A nanobody against an archaeal Mut7-C RNase domain protein

The starting design was a nanobody that sat against a largely helical surface of its target, an archaeal Mut7-C RNase domain-containing protein.

Target: MKFIADGMLGKLTRWLRMLGHNVKYSNKLDDTQLIKIAKKEHRTLLTRDLELYQQATAKGINALYLKGKTEAGKLAELAEKFKIKLEIDMATSRCPKCNTRIKPVSKETIADKVEKSTFQFYNNFWECPKCGQIYWQGAHWKRIRKTLEEAKKILEKSKRKKRNEN

Starting nanobody: EVQLVESGGGLVKPGGSLRLSCAASGFTLDDDENFWFRQAPGKEREFVSAINDRDRTIYADSVKGRFTISRDNAKNSLYLQMNSLRAEDTAVYYCVTLLFEDFDWVKYWGQGTLVTVSS

Residues are numbered sequentially along each chain, not by an antibody scheme. The binder's CDR2 loop gathered around target Phe121, while CDR1 reached target Tyr122 and Arg143. CDR3 laid Phe103 against target Trp15, Met18 and their neighbours, and Phe100 and Trp105 against target His140. All structures came from modelling, and all outcomes were predicted from them rather than measured.

1. The first mutant combined Asp102Asn and Phe103Trp, and its predicted hold on the target was tighter. Trp103 kept the phenylalanine's contacts with target Arg14, Trp15, Met18, Pro96 and Ile144 and added Ile88 and Trp141, suggesting that the larger ring filled this mostly hydrophobic pocket better. Asn102 lost contact with target Lys11 but preserved a backbone hydrogen bond to Arg14, and binder Asp104 now met target Lys97. Both mutations were carried forward.

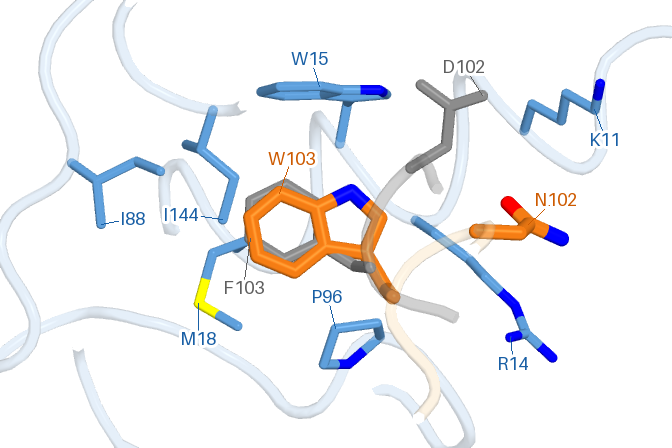
Phe103Trp and Asp102Asn, with old side chains gray, new ones orange, and target residues including Arg14, Trp15 and Ile88 blue. Throughout, dashed lines are the polar contacts of just the one model drawn; some don't hold up in repeat predictions, and the text doesn't count them.

2. Modelling Ile58Phe with Trp105Phe suggested better binding. In CDR2, Phe58 lay along target Ser117, Gln120 and Phe121 as isoleucine had, and also reached Lys116. The smaller Phe105 gave up target Tyr135 but stayed against Trp136 and His140. The pair entered the running best, with their separate contributions unresolved.

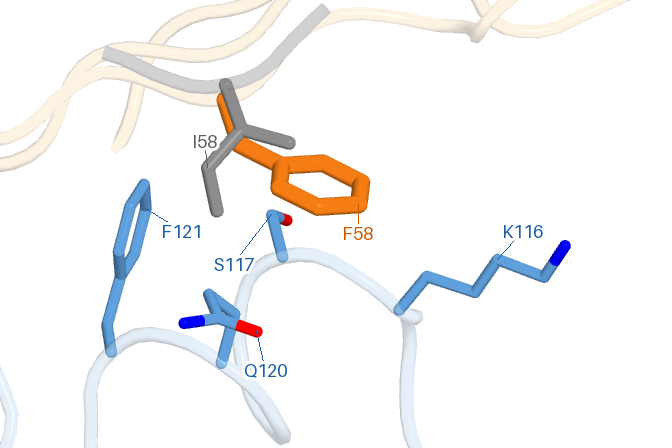
Ile58Phe beside target Lys116, Ser117, Gln120 and Phe121.

3. Together, Asp31Glu and Phe105Thr were neutral for predicted affinity. In CDR1, Glu31 replaced a backbone hydrogen bond to target Arg143 with salt bridges to Arg143 and Lys146. Thr105 retained target His140 but lost Trp136, so a gain and a loss may have cancelled. Neither was kept.

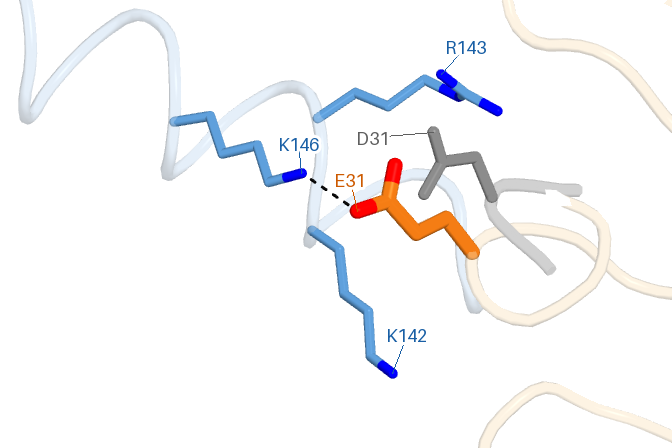
Asp31Glu with target Lys142, Arg143 and Lys146.

4. With Phe58Gln, computed binding came out weaker than for the running best. Glutamine formed a hydrogen bond to target Gln120 and still touched Phe121, but let go of Lys116 and Ser117. The polar bond apparently could not replace the ring's broad cover of this helix, and Phe58 stayed.

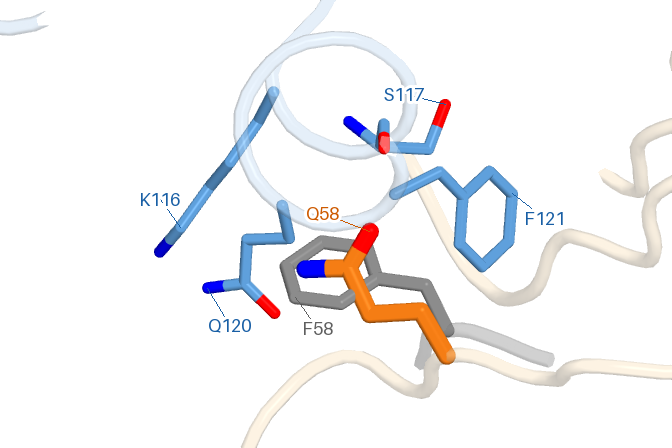
Phe58Gln beside target Lys116, Ser117, Gln120 and Phe121.

5. The Asp32His mutant's predicted affinity was higher than that of the running best. In CDR1, aspartate had formed a salt bridge with target Arg143, whereas histidine only grazed Ala139 and Arg143. The contacts did not explain the gain, but His32 was carried forward.

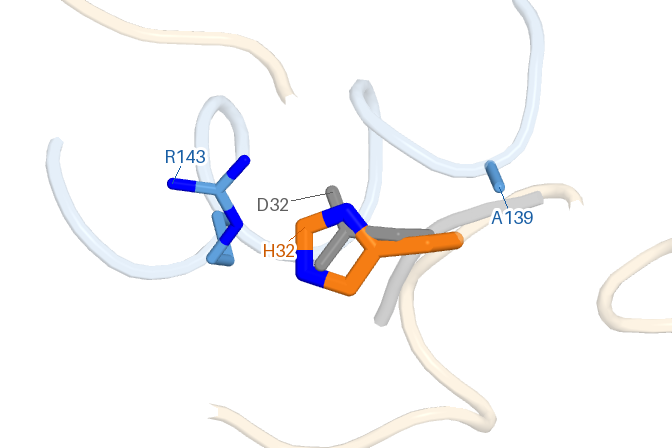
Asp32His with target Ala139 and Arg143.

6. For His32Gln with Asn102Tyr, modelled binding was lower. Gln32 kept only a faint touch on target Ala139. Tyr102 retained asparagine's contacts, which by now included target Lys11 as well as Arg14, and added a hydrogen bond to Lys11. However, binder Trp103 lost target Trp141, perhaps because its bulkier neighbour shifted it. The pair was dropped.

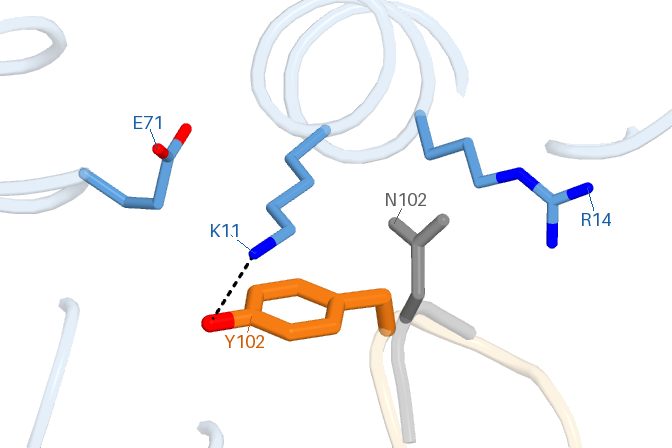
Asn102Tyr with target Lys11, Arg14 and Glu71.

7. Phe58Ile and Trp103Phe restored two starting residues, and the predicted hold was looser. Position 58 no longer reached target Lys116, and position 103 lost target Ile88 and Trp141. Binder Asn52 also lost a hydrogen bond to target Tyr122, and binder Asp53 its packing against target Lys142. The smaller side chains probably covered too little surface, and the running best stood.

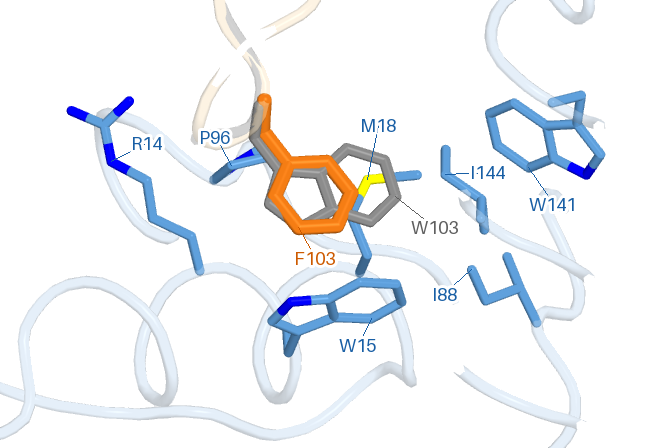
Trp103Phe among target residues including Trp15, Ile88 and Trp141.

8. Modelling Trp103Val with Asp104Leu pointed to poorer binding. Valine fell short of target Ile88, Trp141 and Ile144, presumably leaving the pocket partly empty. Leu104 rested against target Arg14 and Lys97 but could not form aspartate's salt bridge to Lys97. Binder Leu98 gained contact with target Trp136, while the bond from binder Asn52 to target Tyr122 disappeared. Both mutations were discarded.

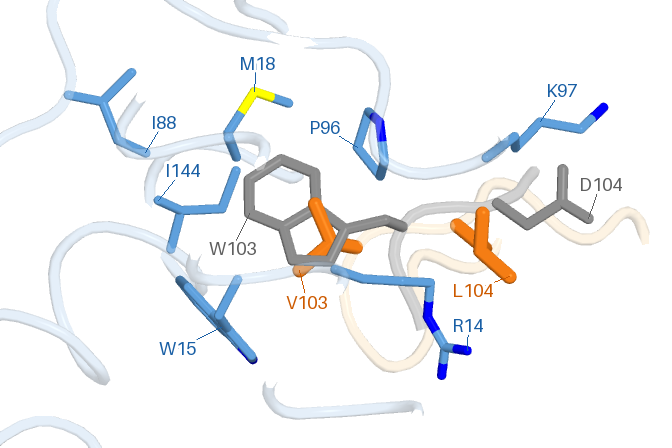
Trp103Val and Asp104Leu with target residues including Arg14, Trp15 and Lys97.

9. The Arg56Met and Trp103Tyr mutations together reduced predicted affinity. In CDR2, Met56 still leaned on target Phe121 but lacked arginine's hydrogen bond to its backbone. Tyr103 gained a hydrogen bond to target Trp15 while losing Ile88, Trp141 and Ile144, likely a poor trade in a hydrophobic pocket. Binder Asn102 also left target Lys11, and neither mutation was retained.

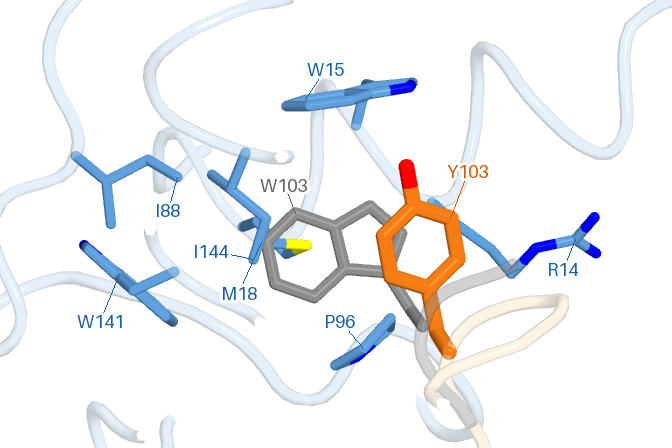
Trp103Tyr among target residues including Trp15, Trp141 and Ile144.

10. With Asn52Lys and Phe105Val, computed binding came out far weaker than for the running best. Lys52 hydrogen-bonded to target Ser117 and Thr118 instead of Tyr122. The long side chain may have displaced CDR2, since binder Ala50 lost target Phe121 and binder Asp53 lost target Lys142, which paired with binder Asp30 instead. Val105 made no lasting contact where phenylalanine had met target Trp136 and His140. The mutant was set aside.

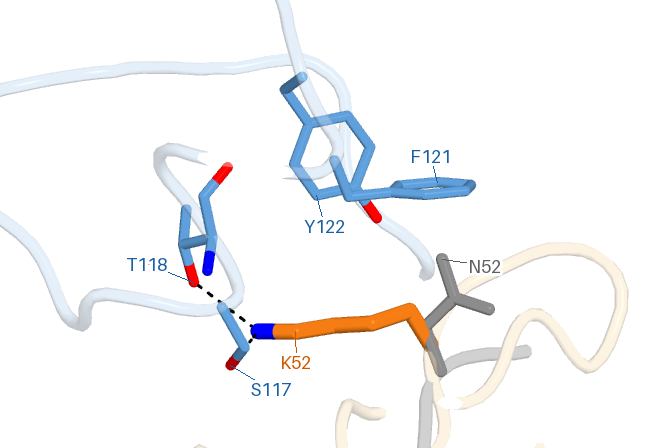
Asn52Lys with target Ser117, Thr118, Phe121 and Tyr122.

11. The Arg56Leu mutant's expected affinity was about the same as that of the running best. Leucine preserved the packing against target Phe121 without the hydrogen bond to its backbone, suggesting that neither this bond nor the positive charge mattered much. Arg56 remained.

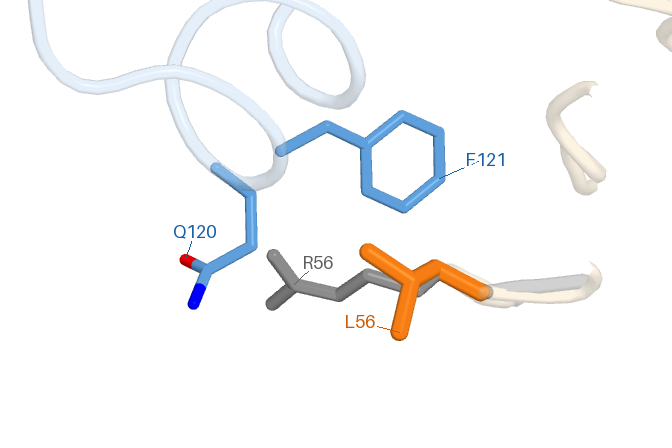
Arg56Leu beside target Gln120 and Phe121.

12. For Asn102Gln with Trp103Tyr, predicted binding was far lower. Gln102 lost target Lys11 and the backbone hydrogen bond to Arg14, which it now merely brushed. Tyr103 again bonded to target Trp15 but missed Ile88, Trp141 and Ile144, and binder Asn52 lost its bond to target Tyr122. Disturbing adjacent CDR3 anchors may explain the size of the drop. Neither mutation was kept.

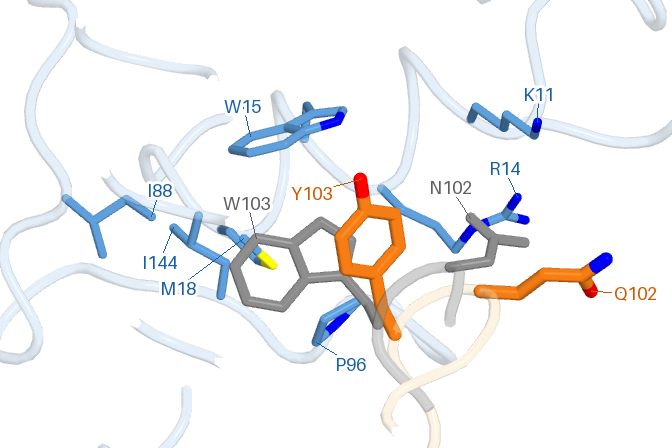
Trp103Tyr and Asn102Gln with target residues including Lys11, Arg14 and Trp15.

13. Leu99Arg and Phe100Leu came next, and the modelled hold was tighter. Leu99 had made no consistent contact, and its replacement put a positive charge near target Arg143, ordinarily a repulsive arrangement. Leu100 kept phenylalanine's packing against target His140 and Ile144 but lost a backbone hydrogen bond to Arg143. These contacts left the improvement unexplained. Both mutations joined the running best.

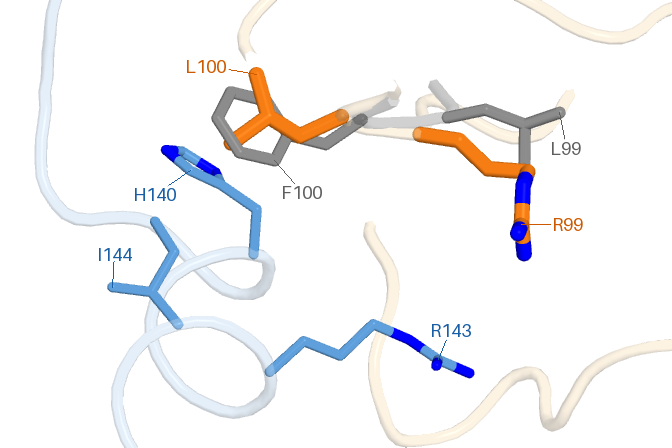
Phe100Leu and Leu99Arg with target His140, Arg143 and Ile144.

14. Modelling Asn102Asp with Trp103Phe suggested poorer binding. Asp102 met target Lys11 and Arg14 just as asparagine had, whereas Phe103 lost target Ile88 and Trp141, making the smaller ring the likelier cause. Binder Asp104 also lost a salt bridge to target Arg14. The running best was unchanged.

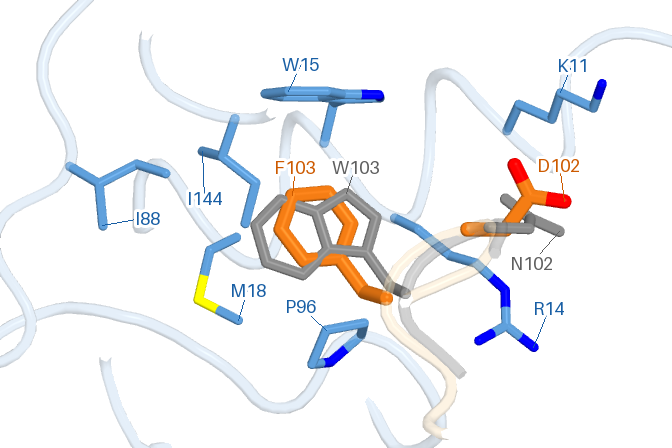
Trp103Phe and Asn102Asp with target residues including Lys11, Arg14 and Ile88.

15. Leu100Glu and Trp103Val together sharply reduced predicted affinity. Glu100 formed a salt bridge with target Arg143 but left Ile144, and Val103 lost target Ile88 and Trp141. Elsewhere, the binder's CDR1 gained contacts with target Arg143 and binder Arg99 no longer crowded that charge, while CDR2 lost contacts with target Tyr122 and Lys142. Better charge pairing apparently could not offset the lost packing, and the pair was dropped.

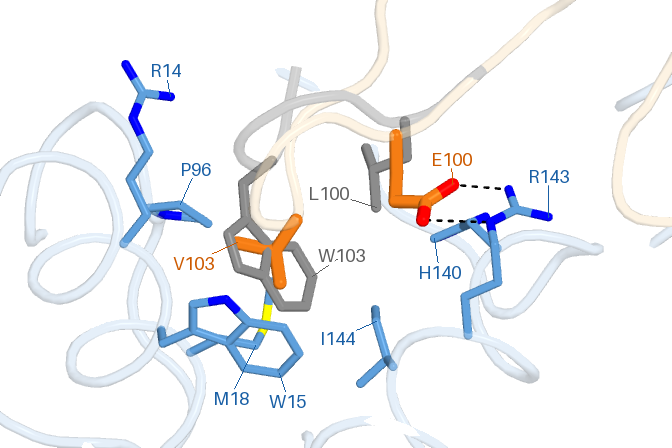
Trp103Val and Leu100Glu with target residues including Trp15, Arg143 and Ile144.

16. With Asn52Gly and Leu100Phe, computed binding came out weaker than for the running best. Phe100 touched target His140 and Ile144 as leucine had. Glycine, lacking a side chain, lost the hydrogen bond to target Tyr122 and scarcely reached Phe121. Binder Glu33 and framework Phe47 also parted from target Tyr122 and Ser117 respectively, so Asn52 may have helped seat this whole side. Neither mutation was adopted.

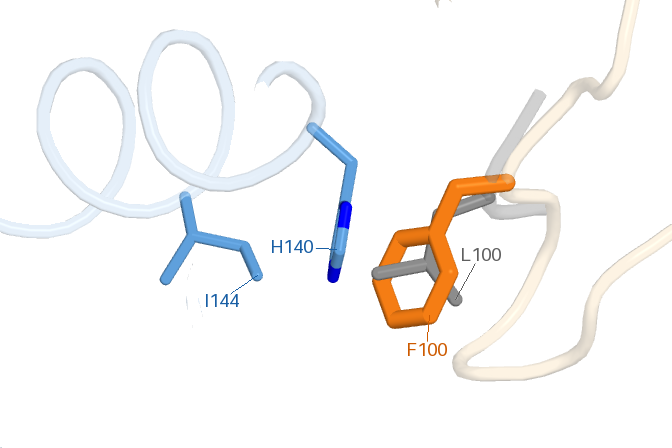
Leu100Phe beside target His140 and Ile144.

The best design overall was mutant 13, carrying Asp32His, Ile58Phe, Leu99Arg, Phe100Leu, Asp102Asn, Phe103Trp and Trp105Phe. It was predicted to bind far better than the starting design, and its interface was modelled with confidence.

Final nanobody: EVQLVESGGGLVKPGGSLRLSCAASGFTLDDHENFWFRQAPGKEREFVSAINDRDRTFYADSVKGRFTISRDNAKNSLYLQMNSLRAEDTAVYYCVTLRLENWDFVKYWGQGTLVTVSS

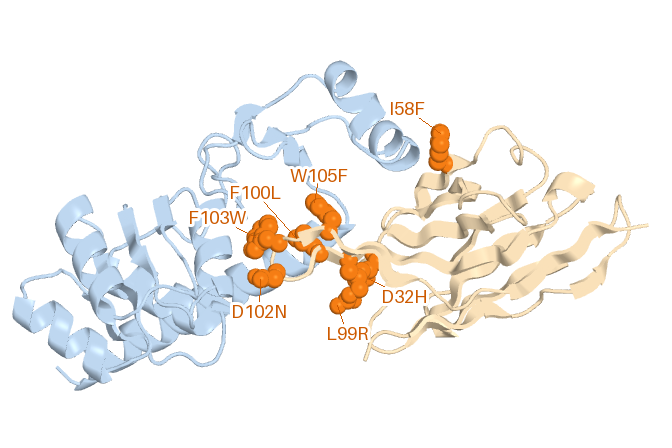
The final complex, with the target pale blue, the binder pale orange, and side chains that differ from the start as orange spheres.

Most consistently, the predictions favored tryptophan at binder position 103, spanning the target pocket from Trp15 and Met18 to Ile88 and Trp141. Every mutant that replaced it with phenylalanine, tyrosine or valine fared worse, although each carried a second mutation. Around it, the favored designs had a compact polar residue at 102 beside target Arg14, an acid at 104 facing target Arg14 and Lys97, and a hydrophobic residue at 100 and an aromatic one at 105 against target His140.

In CDR2, the predictions favored phenylalanine at 58 along the target helix bearing Phe121, and asparagine at 52 bonded to target Tyr122. Binder position 56 tolerated leucine, and 32 preferred histidine to aspartate for no evident reason. The changes to avoid appeared to be shrinking 103, enlarging 102, putting lysine or glycine at 52, and giving up hydrophobic packing for a new hydrogen bond or salt bridge.